# Mutating a minibinder against a *Halobacteriovorax* DUF306 protein

The target was a DUF306 domain-containing protein from *Halobacteriovorax*.

Target sequence: MKTILFITSIFLFSCATIKEAKNQNILGKWKVTNIQNVEIPKEVDSHFNFQMEDKLGGNSSCNNYFATYKVKGSEVMISQSGSTKKLCFGKLNNYEFLFFQSLPLVHRFETERNHLTLFSKEGKVLFKATRD

Starting binder sequence: EEFDEDEYDFYKKYRFEYEGETFTMYVYKKGNEYRAKVLHDGEYKYMYFFGPNGQDDSPYEYLKRKDIDVEEIE

A model of the two together, with the target as the first chain:
Amino acid sequence: MKTILFITSIFLFSCATIKEAKNQNILGKWKVTNIQNVEIPKEVDSHFNFQMEDKLGGNSSCNNYFATYKVKGSEVMISQSGSTKKLCFGKLNNYEFLFFQSLPLVHRFETERNHLTLFSKEGKVLFKATRD
Amino acid sequence: EEFDEDEYDFYKKYRFEYEGETFTMYVYKKGNEYRAKVLHDGEYKYMYFFGPNGQDDSPYEYLKRKDIDVEEIE
């Protein structure tokens, strides 16, 4: 009696790799082009950098920020850890206000080619961005 | 970016310290919309504040969120 097959161990590895591949669609640097109904000028530094190990950072249009994120399918949860506190003049304080007001409302994302869209729980568009 | 002061009512004047420098802020209001001009070293810089409700900071609340002590002056 010598027919023990190793078929079961190969099957388990295949499932794990499929789930990790979905999380990488959001990875990388994205230039913010819109916050809600407000267009962000190209010269304004507003961006996401979704990094490995669940780290998110970037610039809010004025200050650097850092946060953590979790992805489950198309769902994303963002928890801000902090930011720099520079005084912002002109319209930069407006864009920063919108950025930090909108960030905690994010619950879902979609990617298509070089475009990222972040949505509220209710399906409202909160951010539009392009891959940098 | 400058705003037309004639479209707004003067609201309040503030003094604050930032990075070791003294600033004077003139706040203007039209309904629930705020505008500010900030004087430092004889130069004006402008600040914009959106809408009235939970989406807007007053100029005072904005400075408080930046951990800046603000004094109302005449």

None of these binders was made or assayed; all structures and binding effects are computed predictions.

## Trial 1

K66E with D67L, in the binder's helix and the following loop, greatly weakened predicted binding. Binder K66 had formed a salt bridge with target E96, and binder D67 another with target K85. The variant could not be placed reliably on the target, plausibly because one charge pair became repulsive and the other disappeared.

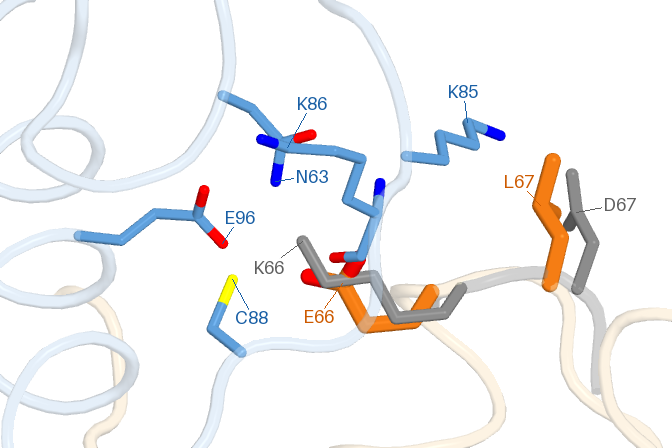
K66E and D67L overlaid on the earlier pose near target K85 and E96, with old side chains gray, new ones orange and target residues blue. Each close-up shows one of several predicted models, with close polar atoms joined by dashes; the text goes by what most predictions agree on, which may be fewer bonds.

## Trial 2

T24Y with F50P was evaluated against the starting design, and the binding prediction was strongly unfavorable. Binder T24, in strand 2, had made no consistent contact, whereas binder F50 had rested on target N94 from a loop. No dependable complex emerged. Proline restricts the backbone and lacks an amide hydrogen, so it may have distorted that loop, although its effect was not isolated.

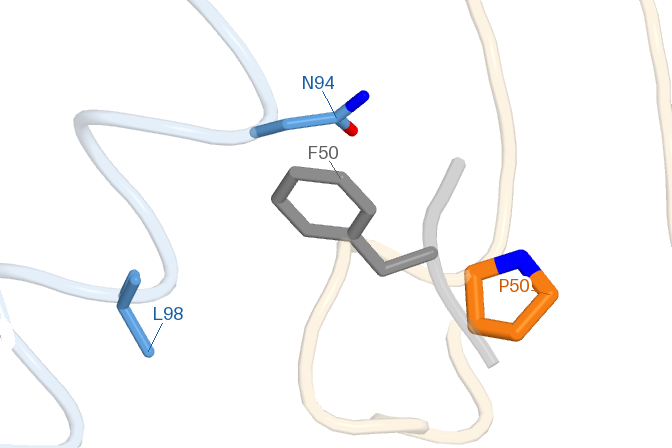
F50P beside target N94 and L98.

## Trial 3

The E1Q, F16Y and V38I mutations compromised predicted affinity. Binder position 16, in strand 1, still lay against target L87, and binder position 38, in strand 3, against target F89. The binder's first residue merely grazed target G90 instead of K91. Binder M47 and Y48 even gained packing, so the contacts did not explain the decline.

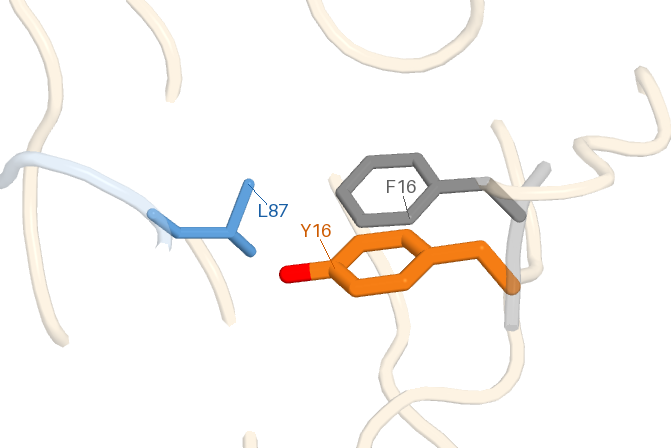
F16Y beside target L87.

## Trial 4

K45I with R65L sharply weakened modelled binding. Binder K45, in strand 4, had leaned on target F89, while binder R65, in the helix, had only brushed target K85 and F97. Both long, positive side chains became shorter, branched hydrocarbons, but without a credible bound structure the cause remained unclear. The starting design was still the current lead.

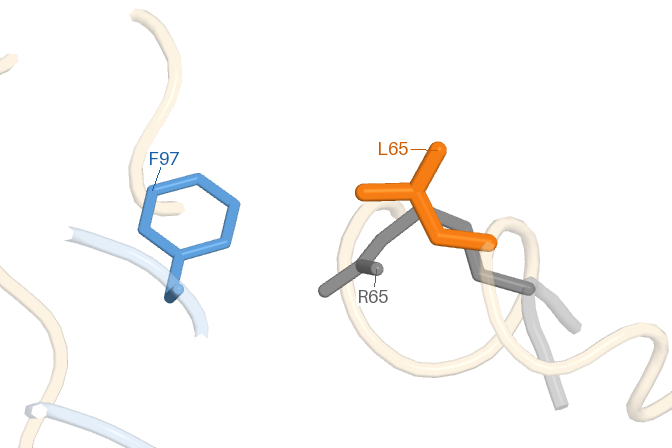
R65L near target F97.

## Trial 5

M47L with S58V was assessed for its effect on binding, and the prediction was favorable. In strand 4, binder L47 kept methionine's contact with target F89 and also reached target N93. In the helix, binder V58 packed against target F97, where serine had found no steady partner; a small hydrophobic side chain plausibly suited that aromatic ring.

Binder F49 also met target F97, and binder Y48 met target N94. Binder Y62 traded its contacts with target L87 and C88 for a hydrogen bond to target E96. Neither mutation was tried alone, and both passed into the current lead.

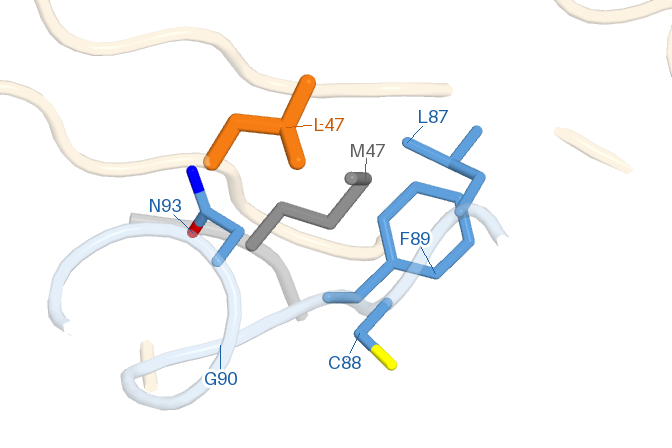
M47L among target L87, F89, G90 and N93.

## Trial 6

The Y18R and F50L mutations severely compromised computed affinity. Binder Y18, in strand 1, had both packed against target L87 and hydrogen-bonded to its backbone, whereas binder F50 only skimmed target N94 and F97 in the current lead. The variant's placement was uncertain. Putting a charge beside the target's leucine was a likely cost, though the loop change may have contributed.

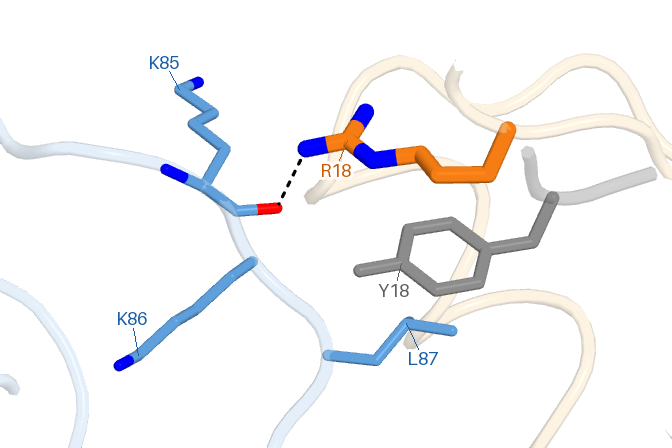
Y18R near target K85, K86 and L87.

## Trial 7

F50Y with R65K strengthened predicted binding. Where phenylalanine had made only glancing contact, binder Y50 settled against the target's V38, N94 and L98, and its backbone hydrogen-bonded to target N94. Binder K65 kept arginine's charge and its backbone hydrogen bond to target K85. The contacts suggested a better-seated loop, without separating the two effects. Both mutations joined the current lead.

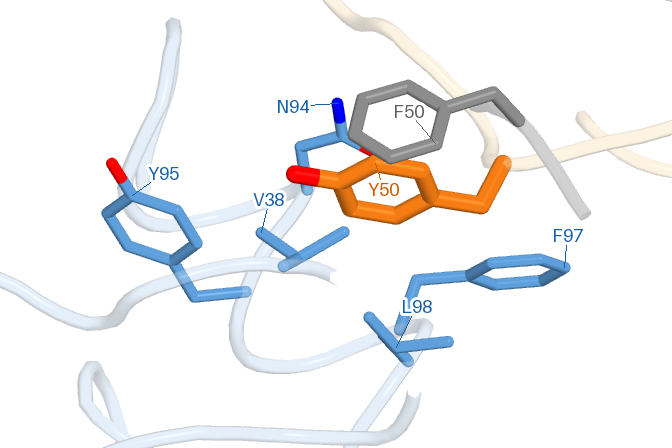
F50Y among target V38, N94, F97 and L98.

## Trial 8

Y48F with Y62N was evaluated next, and the binding prediction was unfavorable. In strand 4, binder F48 retained contacts with target N93 and N94 but lost target G90. Binder Y62 had lain against target N93 and F97 and hydrogen-bonded to target E96; asparagine, probably too short, did none of this. The backbone hydrogen bonds from binder Y50 and K65 also disappeared.

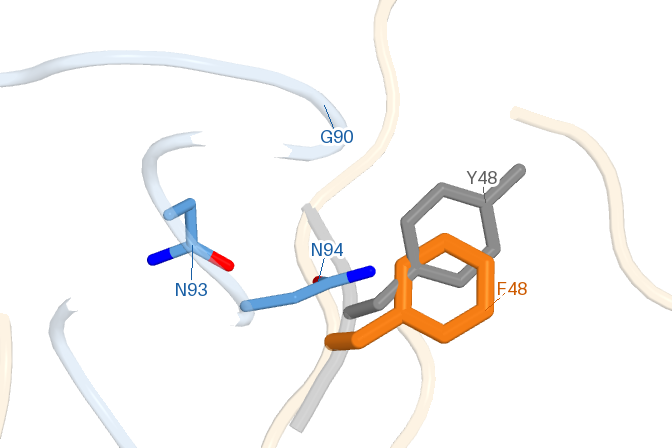
Y48F beside target G90, N93 and N94.

## Trial 9

The Y48S, Y50F and K66A mutations heavily compromised predicted affinity. Serine removed the binder ring that had covered target G90 and N94, and phenylalanine reversed the earlier loop change. Alanine removed a lysine that had engaged target K86, L87 and E96. No trustworthy complex was obtained, perhaps because several parts of the interface were stripped at once.

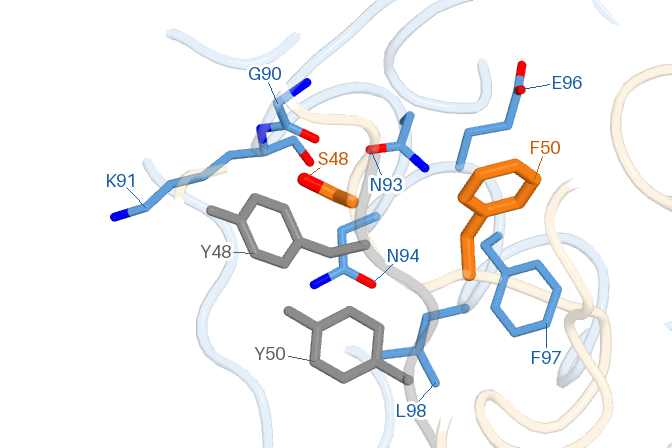
Y50F and Y48S overlaid on the earlier pose near target G90, N93, N94 and L98.

## Trial 10

F16K, F49N and Y62R together greatly weakened modelled binding. Binder F16 had contacted target L87, while binder F49, in a loop, and Y62 had both contacted target F97. The variant found no convincing position. Charged or polar side chains were presumably poor substitutes for aromatic rings against these hydrophobic residues.

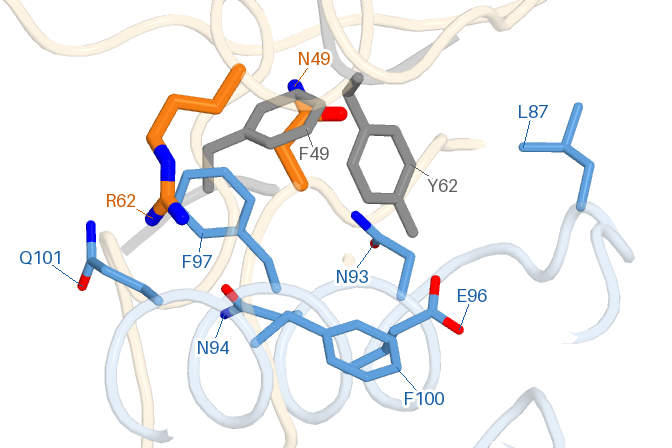
Y62R and F49N overlaid on the earlier pose near target N93, E96 and F97.

## Trial 11

Y50R with N53E, both in the binder's loop, was assessed, and the predicted effect on binding was unfavorable. Binder R50 gave up tyrosine's contacts with target V38, N94 and L98 for a backbone hydrogen bond to target Q101. Binder N53 had touched target F97 and hydrogen-bonded to target Q101, but glutamate held neither. The new bond apparently did not repay these losses.

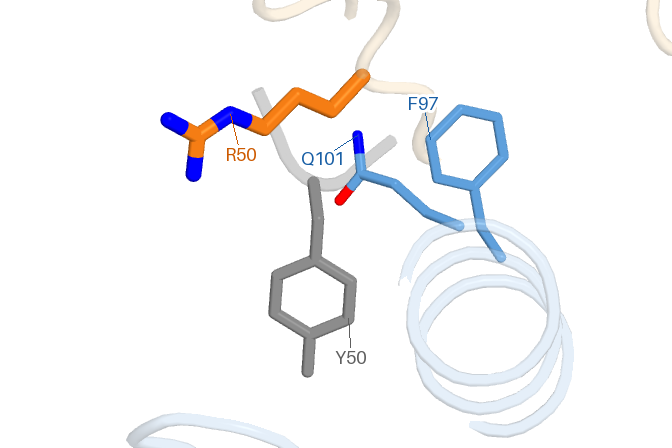
Y50R near target F97 and Q101, with the old binder overlaid on the new pose.

## Trial 12

The Y62D and L63M mutations, both in the binder's helix, severely compromised expected affinity. Binder M63 preserved leucine's packing against target L87, but binder D62 lost all of tyrosine's steady contacts. Aspartate is short and may also have been repelled by target E96. The loop loosened too: binder F49 left target F97, and binder Y50 lost its hydrogen bond to target N94.

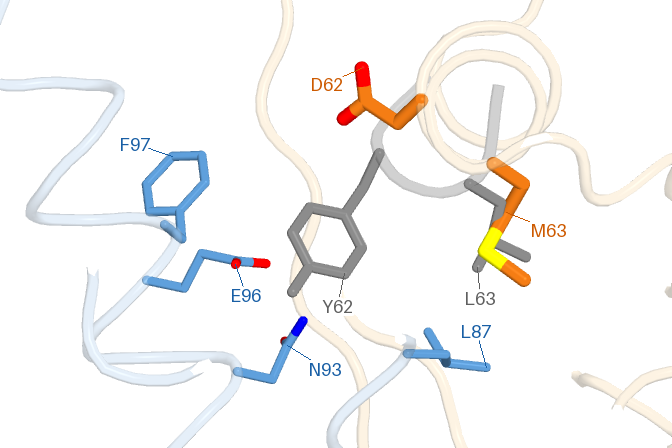
Y62D and L63M near target L87, N93, E96 and F97.

## Trial 13

N53D with D67N greatly weakened predicted binding. Binder D53 lost asparagine's contacts with target F97 and Q101, and the neutral binder N67 lost the salt bridge to target K85. Binder F49 and Y50 also shed contacts, despite gains elsewhere. Net charge was unchanged and the shapes were similar, suggesting that the placement of charges and hydrogen-bond donors mattered.

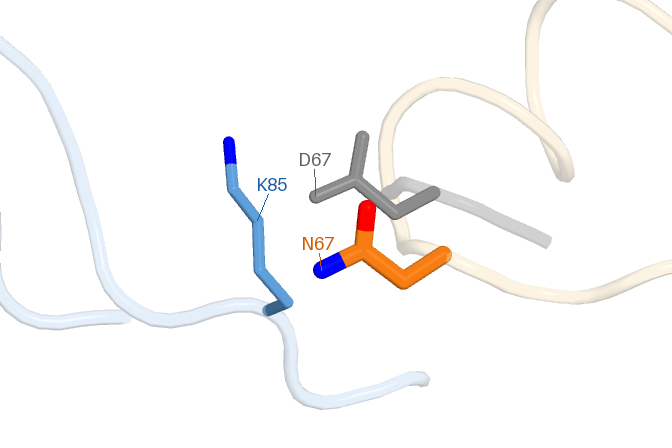
D67N beside target K85.

## Trial 14

L47T, N53S and K65I were evaluated together, and the binding prediction was strongly unfavorable. Binder L47 had packed against target F89 and N93, binder N53 had engaged target F97 and Q101, and the backbone of binder K65 had bonded to target K85. Threonine may have offered the target's phenylalanine too little hydrophobic surface, but there was no reliable structure to support this.

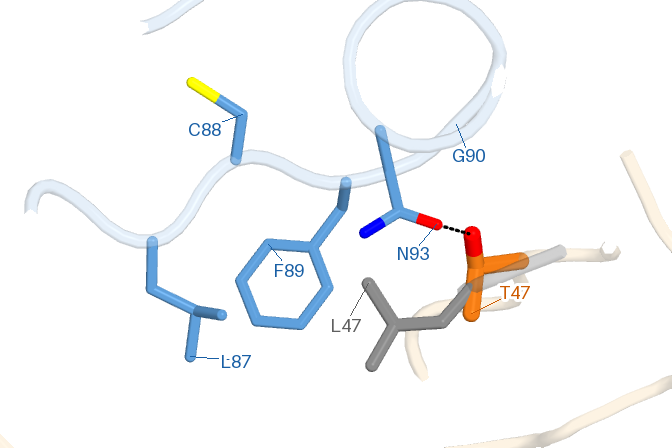
L47T among target L87, F89, G90 and N93.

## Trial 15

The Y18F and V58G mutations sharply compromised computed affinity. Binder F18 lay against target K86 and L87 but, lacking a hydroxyl, lost the hydrogen bond to the latter's backbone. Binder G58 no longer reached target F97, and glycine may also have destabilized the helix. Binder Y50 lost much of its hold as well. The design from trial 7 remained the current lead.

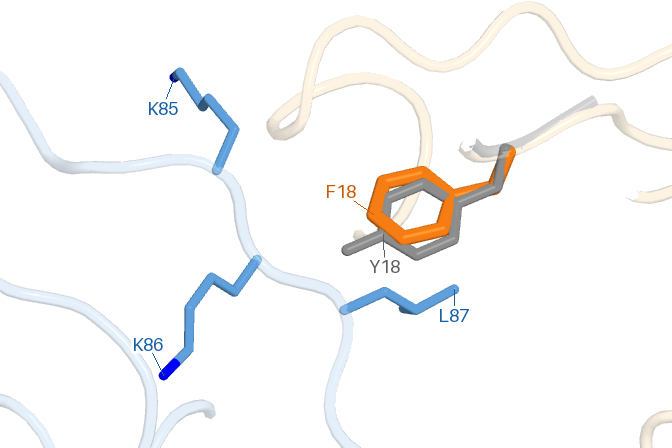
Y18F near target K85, K86 and L87.

## Trial 16

L47M, Y48F and Y50S together strengthened predicted binding. Binder M47, restoring the starting residue, kept the contacts with target F89 and N93. Binder F48 kept those with target G90, N93 and N94, which suggested that Y62N had been the larger problem in trial 8.

Binder S50 no longer reached target V38, but it retained packing against target L98 and the backbone hydrogen bond to target N94, to which it added a side-chain bond. A small hydroxyl-bearing residue plausibly fitted that amide well. Binder Y62 gained a hydrogen bond to the backbone of target N93, while binder D67 lost its salt bridge. All three mutations entered the current lead.

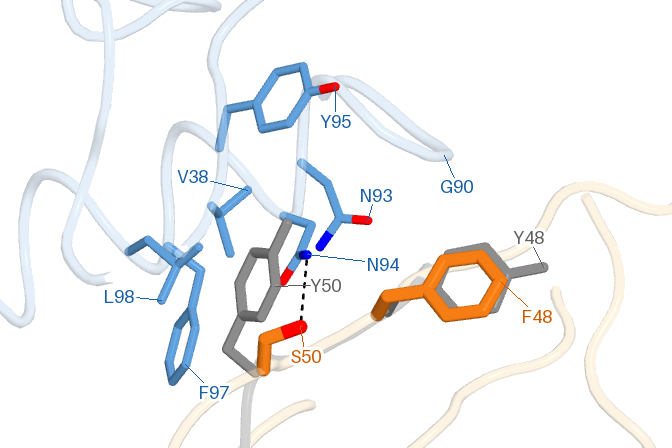
Y50S and Y48F among target G90, N93, N94 and L98.

## Trial 17

Y62F, K66Y and E74Q were assessed together, and the predicted effect on binding was strongly unfavorable. Binder F62 lost tyrosine's hydrogen bonds to target N93 and E96 and only grazed the surface. Binder Y66 still met target L87, but it replaced the salt bridge to target E96 with a hydrogen bond and released the backbone of target K86. The binder's terminal residue 74 had no lasting contact in either form. Binder S50 also lost its bonds to target N94, suggesting that the helix helped position the loop.

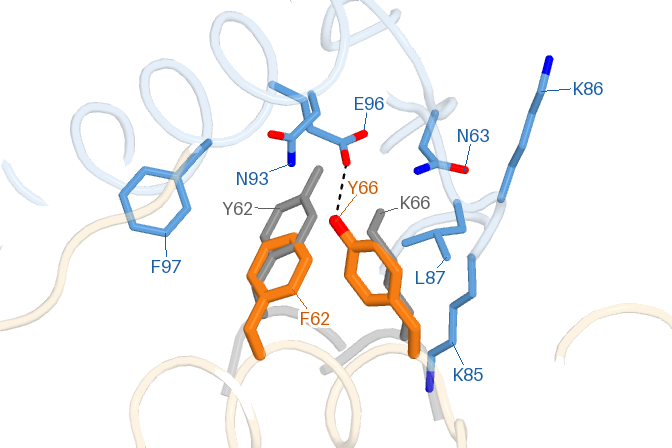
K66Y and Y62F near target K86, L87, N93 and E96.

## The final design and what the target favors

The best design came from trial 16 and was predicted to bind far better than the start, from which it differed by Y48F, F50S, S58V and R65K.

Final binder sequence: EEFDEDEYDFYKKYRFEYEGETFTMYVYKKGNEYRAKVLHDGEYKYMFFSGPNGQDDVPYEYLKKKDIDVEEIE

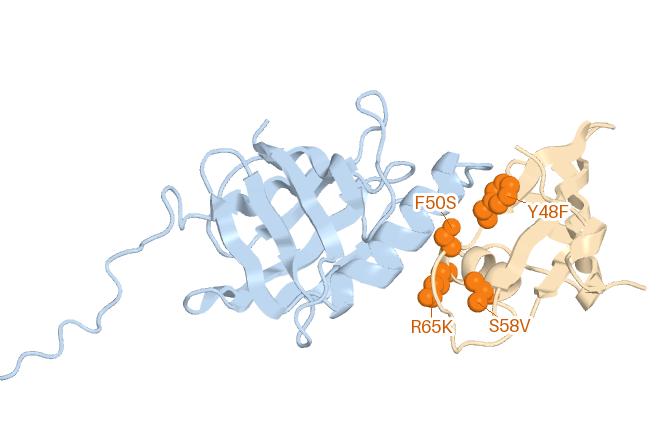
The final complex, with the target pale blue, the binder pale orange and side chains that differ from the start as orange spheres.

The predictions favored nonpolar cover for the target's L87, F89 and F97. Binder F16, Y18 and L63 gathered around the first; binder F23, V38, K45 and M47 around the second; and binder F49, V58 and Y62 around the third. Methionine or leucine served at binder position 47, and phenylalanine or tyrosine at 48.

They also favored specific polar partners: binder Y18 for the backbone of target L87, binder Y62 for target N93 and E96, and a positive binder K66 for target E96. Serine or tyrosine at binder position 50 accompanied hydrogen bonding to target N94, while the backbones of binder Y46, F48 and K65 bonded to target G90, N93 and K85, respectively.

The predictions disfavored variants that put charges in place of the binder's interface aromatics or replaced binder Y18, N53, Y62, K66 or D67. Because mutations always came in groups, these preferences are inferences. The most consistently supported was to keep tyrosine, with both its ring and its hydroxyl, at binder position 62.